# Mutating a nanobody against a Bacillaceae PTS IIA subunit

The target is the IIA subunit of a mannose/fructose/sorbose family PTS system from Bacillaceae.

Target sequence: MLEFKNLKGVGIEMKAIVVTTHGTLCKGLLETAEMMVGHLENTFSLSLDGEGITKFSESMDKLITDLKNNYDEILILCDLKGGSPYNESMKHFLLNQDVVKVVAGVNLPMFVEVYIQLQSVSLDELHKLAIETGQQSISN

Starting nanobody, numbered sequentially along the chain: QVQLVESGGALVQPGGSLRLSCAASGFTSNFYAMRWYRQAPGKEREWVAGMGAIVGITSYEDSVKGRFTISRDDARNTVYLQMNSLKPEDTAVYYCNVFFRRDYWGQGTQVTVSS

Backbone model:
Amino acid sequence: MLEFKNLKGVGIEMKAIVVTTHGTLCKGLLETAEMMVGHLENTFSLSLDGEGITKFSESMDKLITDLKNNYDEILILCDLKGGSPYNESMKHFLLNQDVVKVVAGVNLPMFVEVYIQLQSVSLDELHKLAIETGQQSISN
Amino acid sequence: QVQLVESGGALVQPGGSLRLSCAASGFTSNFYAMRWYRQAPGKEREWVAGMGAIVGITSYEDSVKGRFTISRDDARNTVYLQMNSLKPEDTAVYYCNVFFRRDYWGQGTQVTVSS
């Protein structure tokens, strides 16, 4: 699915974005981002719906496992710190701290900035940029 | 056809100032990050400064922090690098870079700092 022509530059880690939220917030965020920047690549979403936390946990595990086959690093953007999407994502961070990073409180500017710079900065720099952009975009 | 055109490179004495410009055209979106790189003779290309796409967060390599300033004119789709207190070690070809899904590069502009 994710084989691009000449997919890795020298010294650049291939990264994926996962946006995971209660309900369809993640899908609406990605639809809006597409209006701004066109077709989204290397981007995935997972919605916690009424099927419950056990099914969600299994879906997250499968998604992260599949992504590790095609990507070197994963940045997960969640809606709410302490919610189930966040808690399940943190389990993956704790198991693979060099491969997975997690941010809570996603907003549209955070996602778009991360998307634009996805393959051009290190995961640690991307993680800091996500938080800084999300915070600085909130204003009156 | 994406095109990046740098200008403003010159010969300047130590302590002097220059402003580099990078005009961007051919992008179908206004949401792209802009950066400056430089390459001295016999050295690898190195990142100098960057500006984020959305809120314009700026960042700088340590050796230029406080001396160089990146800025952007959205109306002209142009990014600038104001270089103050120039030193001989700043001598390099300076490249504009835009990243949106992939890297786009300009042809570069030569900056020479010499007495």
């Amino acid at each position: 699915m994710l084989e691009f022509k000449n997919l890795k530059g020298v010294g650049i880690e291939m990264k994926a974005i996962v946006v995971t939220t209660h309900g369809t917030l993640c899908k609406g965020l990605l639809e809006t981002a597409e209006m701004m920047v066109g077709h989204l690549e290397n981007t995935f979403s997972l919605s916690l719906d009424g099927e419950g936390i056990t099914k969600f946990s299994e879906s997250m595990d499968k998604l992260i496992t599949d992504l590790k086959n095609n990507y070197d690093e994963i940045l997960i953007l969640c809606d709410l710190k302490g919610g189930s999407p966040y808690n399940e994502s943190m389990k993956h961070f704790l198991l693979n701290q060099d491969v997975v990073k997690v941010v809570a409180g996603v907003n549209l500017p955070m996602f778009v900035e991360v998307y634009i710079q996805l393959q051009s900065v290190s995961l640690d720099e991307l993680h800091k940029l996500a938080i800084e952009t999300g915070q600085q975009s909130i204003s009156n | 056809q994406v095109q990046l055109v740098e200008s403003g490179g010159a010969l300047v004495q130590p302590g002097g100032s220059l402003r580099l410009s990078c005009a961007a055209s051919g992008f179908t979106s206004n949401f792209y990050a802009m950066r400056w790189y430089r390459q001295a003779p016999g050295k690898e290309r190195e990142w100098v400064a960057g500006m984020g796409a959305i809120v314009g967060i700026t960042s700088y390599e340590d050796s230029v922090k406080g001396r160089f300033t990146i800025s952007r004119d959205d109306a002209r789709n142009t990014v600038y690098l104001q270089m103050n207190s120039l030193k001989p070690e700043d001598t390099a070809v300076y490249y504009c870079n835009v990243f949106f899904r992939r890297d786009y590069w300009g042809q570069g502009t030569q900056v020479t700092v010499s007495s």

All structures and mutation effects here come from computation, not from experiment.

## CDR3 and the CDR1/CDR2 contacts

Within the binder, the R101->N mutation decreases predicted affinity for the target. The arginine hydrogen-bonds to target Y115 and to the backbone of V37 and H39, whereas asparagine only grazes V37 and G38. It is polar too, but probably too short to reach those partners. The starting design stays.

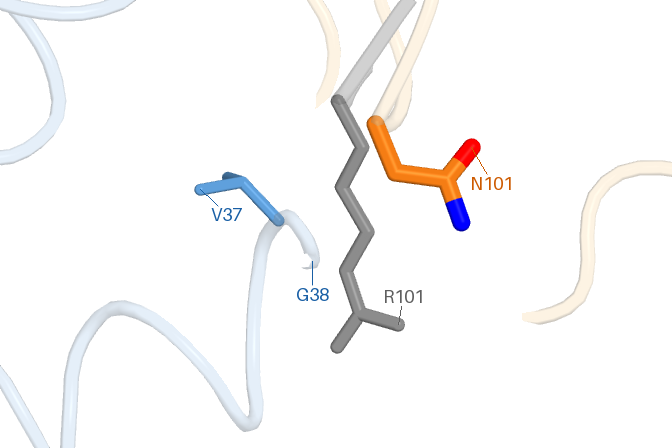
Binder R101->N near target V37 and G38, with the old side chain gray, the new one orange and target residues blue. In every panel, a dashed line is a polar contact in that particular model; the text goes by what most predictions agree on, which may be fewer bonds.

The R35->N/G52->A variant is set against the best design so far, and its predicted binding is far inferior. In CDR1, R35 hydrogen-bonds to target Q117 and S120, while G52 in CDR2 lightly touches E113 and Q117. The variant has no reliable pose, so lost hydrogen bonds and crowding at position 52 are both just possibilities.

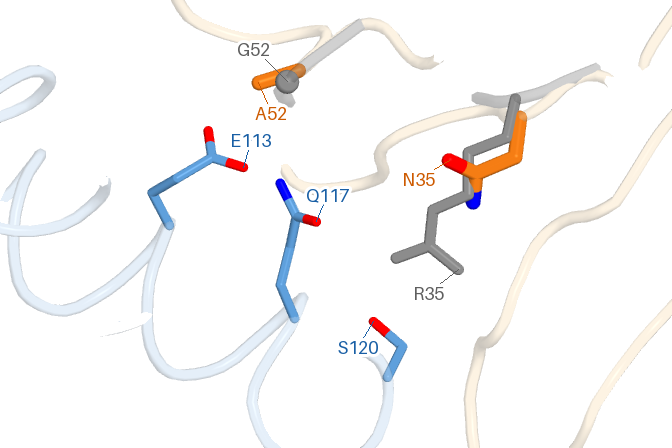
Binder R35->N/G52->A overlaid on the earlier pose, with target E113, Q117 and S120.

The modelled interaction between the target and the I54->L/F100->D variant suffers. Leucine keeps the backbone hydrogen bond to target E113 and the packing on P109 and V112, but no longer packs against E113. F100 rests on target V37 and I116, a greasy surface ill suited to a charge, and aspartate finds no stable contact. The pose shifts, and new contacts from binder R35 and W47 do not compensate.

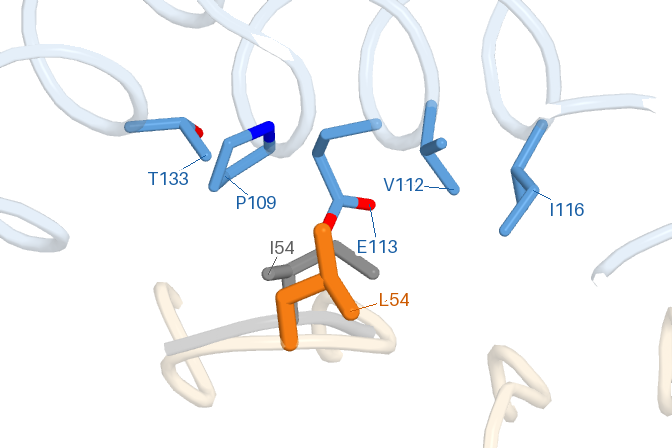
Binder I54->L beside target P109, V112, E113, I116 and T133.

## Around target Q117 and S120

The F31->Y/F99->Y mutations increase the binder's predicted affinity. Y31 lies on target M36 and V37 just as phenylalanine does, while Y99 adds Q117 to the existing packing on I116 and S120. Binder D103 also gains a salt bridge with target K8. Either tyrosine could be responsible, and both are carried forward.

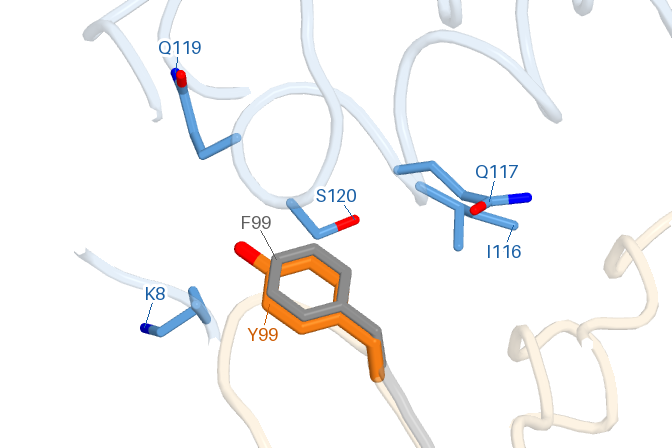
Binder F99->Y with target K8, I116, Q117, Q119 and S120.

Set against that design, the Y99->S variant is predicted to bind better. Serine trades the ring's packing for a hydrogen bond to target S120. Binder R101 gains packing on Y115 and a backbone-to-backbone hydrogen bond with I116, and binder D103 now bonds to S120. That apparently outweighs the loss of the R35 bond to target S120, the R101 bond to V37 and the V55 packing on T133. A smaller residue may let CDR3 settle more snugly, and S99 is kept.

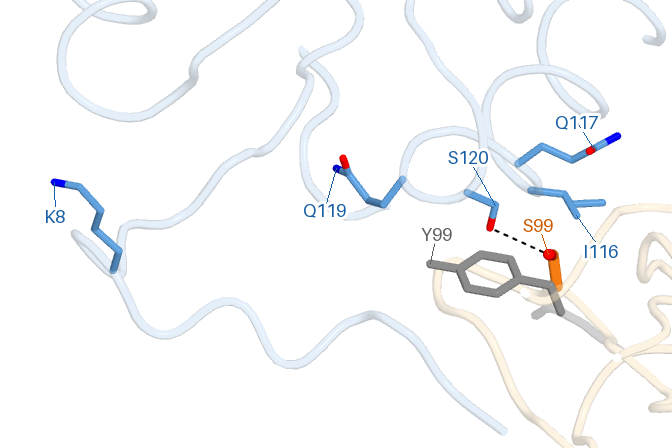
Binder Y99->S with target K8, I116, Q117, Q119 and S120.

The computed interaction benefits from S99->V/D103->Q. Both old side chains hydrogen-bond to target S120, and neither new one does: V99 packs on Q117 and S120, and Q103 keeps only the packing on S120. Compact packing seems able to replace those bonds, though the two effects cannot be separated. This becomes the best design so far, carrying Y31, V99 and Q103.

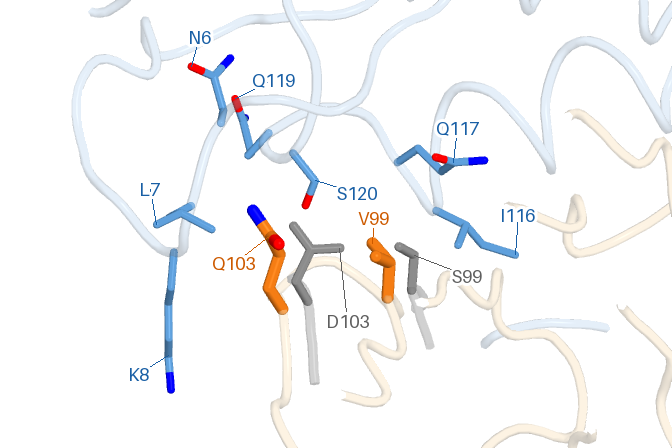
Binder S99->V/D103->Q among target N6, L7, K8, I116, Q117, Q119 and S120.

## CDR2 and CDR3 packing

Within the binder, I57->L/F100->M lowers predicted affinity. L57 still meets target E132 and Q136 but loses T133. Methionine gives up the ring's packing on target V37 and only brushes I116, and binder R101 loses its bond to the H39 backbone. Both replacements are hydrophobic, so shape is the likelier problem.

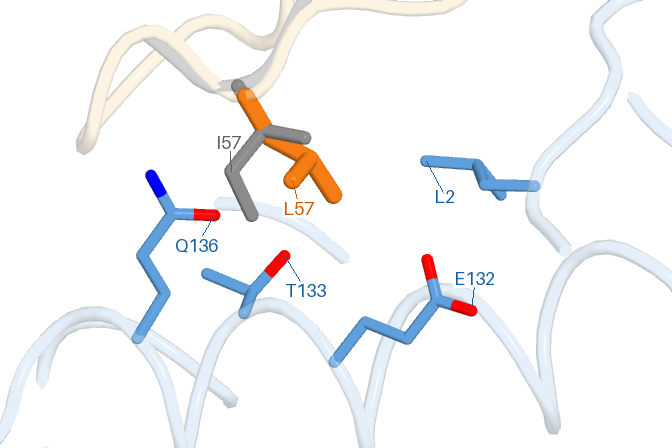
Binder I57->L near target L2, E132, T133 and Q136.

The V99->L/Q103->D variant proves far inferior to the best design so far in predicted binding. L99 packs on target I116 and Q117 instead of Q117 and S120, and D103 leaves S120 for faint contact with E3 and F4. The pose moves, costing binder R35 its bond to Q117, F100 its packing on I116 and R101 its packing on Y115. Earlier designs accommodate D103, so I suspect the longer leucine, though it is not tested alone.

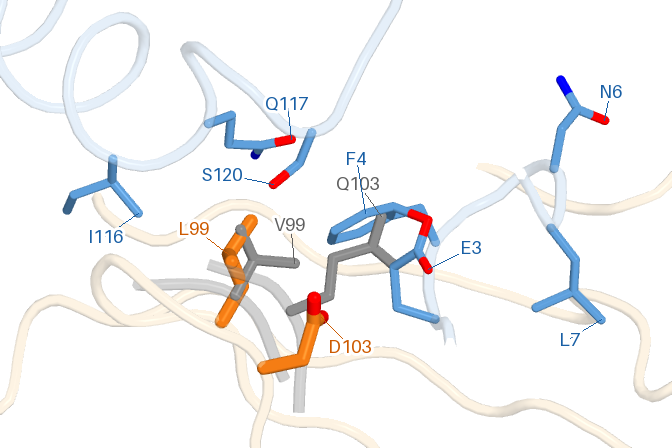
Binder V99->L/Q103->D with target E3, F4, N6, L7, I116, Q117 and S120.

## CDR1 and its neighbors

The modelled interaction suffers badly with Y32->G/G52->Y. Binder Y32 only skims target I116, as G52 does E113 and Q117, yet the variant yields no trustworthy pose. Those light contacts do not explain the result. Y32 may support its loop, or position 52 may lack room for a side chain.

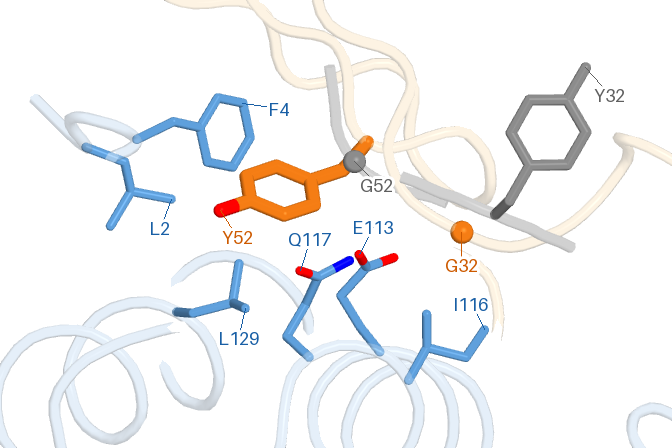
Binder Y32->G/G52->Y with target L2, F4, E113, I116, Q117 and L129.

On its own, Y31->G decreases the binder's predicted affinity. The ring's packing on target M36 and V37 disappears, leaving a marginal contact with I116. This suggests that covering those two hydrophobic residues matters, although glycine could also loosen CDR1.

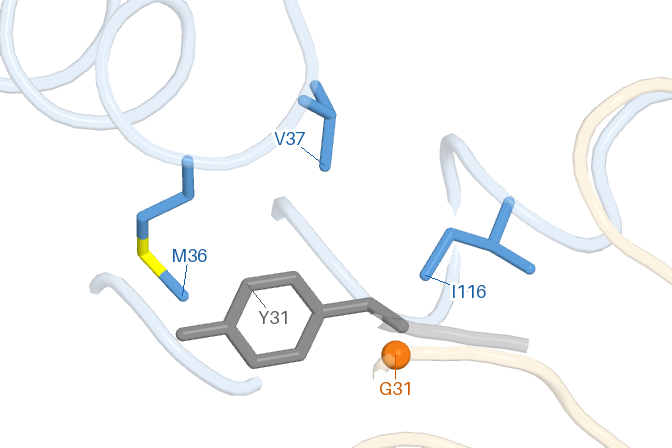
Binder Y31->G beside target M36, V37 and I116.

## Position 55 and the patch around target V37

Compared with the best design so far, the V55->I/F100->L variant has inferior predicted binding. I55 keeps valine's packing on target Q136 and S137 and adds T133. L100 comes off target V37 and hardly reaches I116, much like methionine at that position.

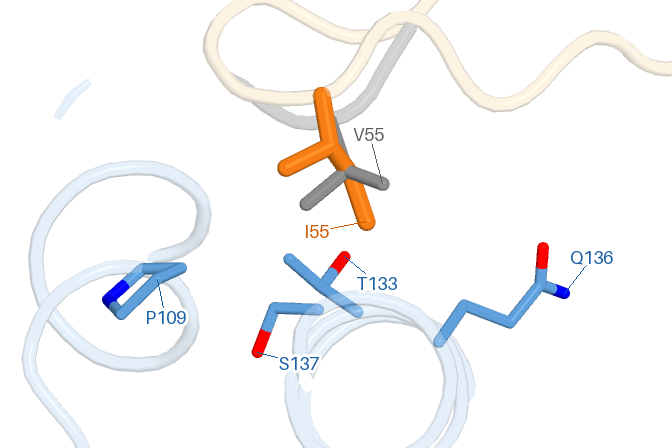
Binder V55->I, from the double mutant, with target P109, T133, Q136 and S137.

The computed interaction is essentially unaffected by V55->I alone. The extra contact with target T133 appears again but brings no clear gain, so V55 stays. This points to F100->L as the cause of the previous drop, probably because leucine cannot span V37 and I116 as a flat ring does.

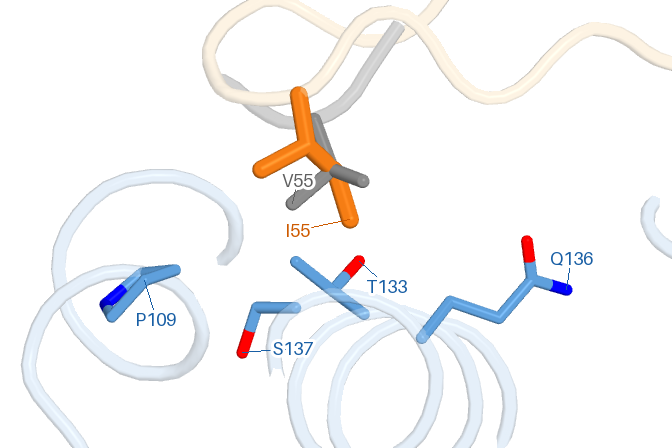
Binder V55->I, as a single mutation, with target P109, T133, Q136 and S137.

The Y31->W/F100->G mutations sharply decrease predicted affinity. W31 makes no consistent target contact, and G100 only grazes M36 and V37, so both of the rings that cover V37 are out of play. The pose shifts: binder V99 slides from target Q117 to I116, and R101 loses its Y115 packing and its backbone bond with I116. Tryptophan may be too bulky, but the missing phenylalanine confounds that reading.

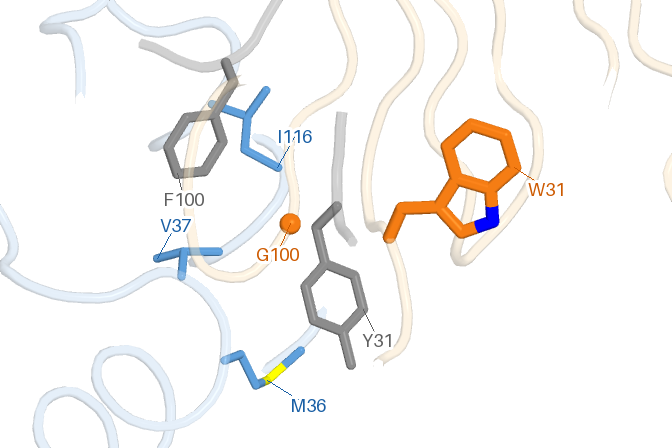
Binder Y31->W/F100->G near target M36, V37 and I116.

## CDR1 and the polar side chains of CDR3

Against the best design so far, the Y31->L/Q103->L variant is predicted to bind less well. L31 holds target M36 but misses V37, while L103 packs on S120 as glutamine does. Binder V55 picks up target T133, but V99 loses S120 and R101 loses its bond to H39. Poorer coverage by leucine at 31 is plausible, though either mutation could contribute.

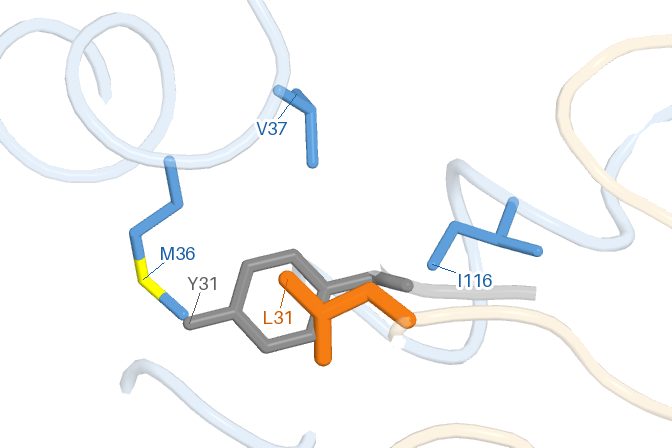
Binder Y31->L beside target M36, V37 and I116.

The modelled interaction suffers heavily in the I57->V/R101->G variant. V57 retains target Q136 but loses E132 and T133. G101 keeps the backbone bond with target I116, which needs no side chain, but forfeits the bonds to V37 and H39 and the packing on Y115. Given the R101->N result, losing arginine probably accounts for at least part of the drop.

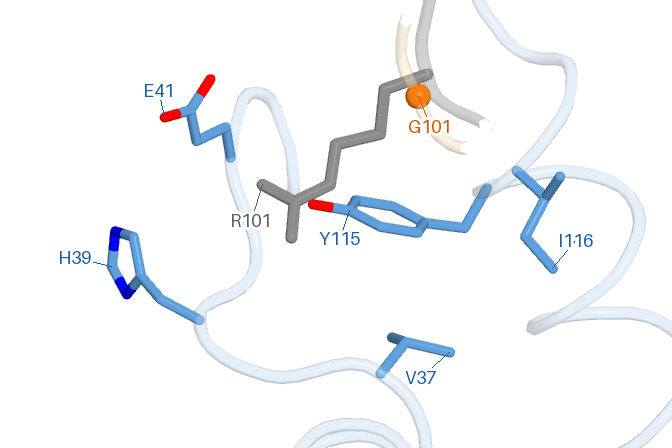
Binder R101->G with target V37, H39, E41, Y115 and I116.

## What the target wants from a binder

The best design overall is F31->Y/F99->V/D103->Q, with a confidently modelled interface and far better predicted binding than the start.

Final sequence: QVQLVESGGALVQPGGSLRLSCAASGFTSNYYAMRWYRQAPGKEREWVAGMGAIVGITSYEDSVKGRFTISRDDARNTVYLQMNSLKPEDTAVYYCNVVFRRQYWGQGTQVTVSS

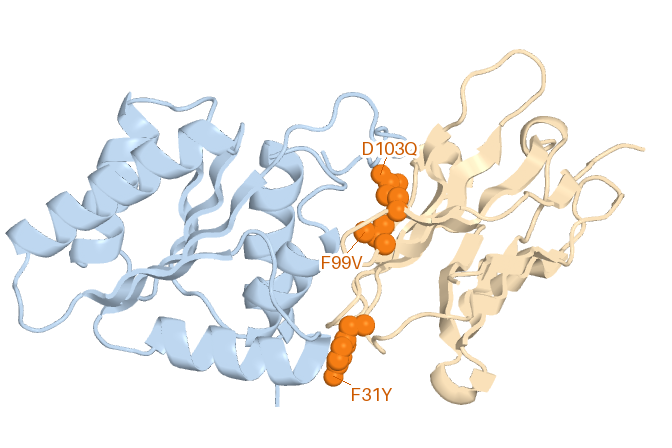
The final complex, with the target pale blue, the binder pale orange and side chains that differ from the start as orange spheres.

The predictions favor aromatic rings over the target's M36, V37 and I116 patch: tyrosine or phenylalanine at binder position 31, and phenylalanine at 100. Next to them, they favor arginine at 101, long enough to hydrogen-bond to the V37 and H39 backbone while lying against Y115. Near target Q117 and S120, position 99 does best when small, with V99 plus Q103 the preferred pair.

In CDR2, the favored residues are beta-branched and hydrophobic: I54 on target P109, V112 and E113, valine or isoleucine at 55 on Q136 and S137, and I57 on E132, T133 and Q136. Binder R35 bonds to target Q117, and framework residues Y37, W47 and W105 meet target F4 and L7, though those three are never mutated.

The changes to avoid, by these predictions, are shortening R101 and removing the ring at 31 or 100. Changes to R35, Y32 or G52 also look risky, as does leucine at 99, but that evidence comes only from double mutants.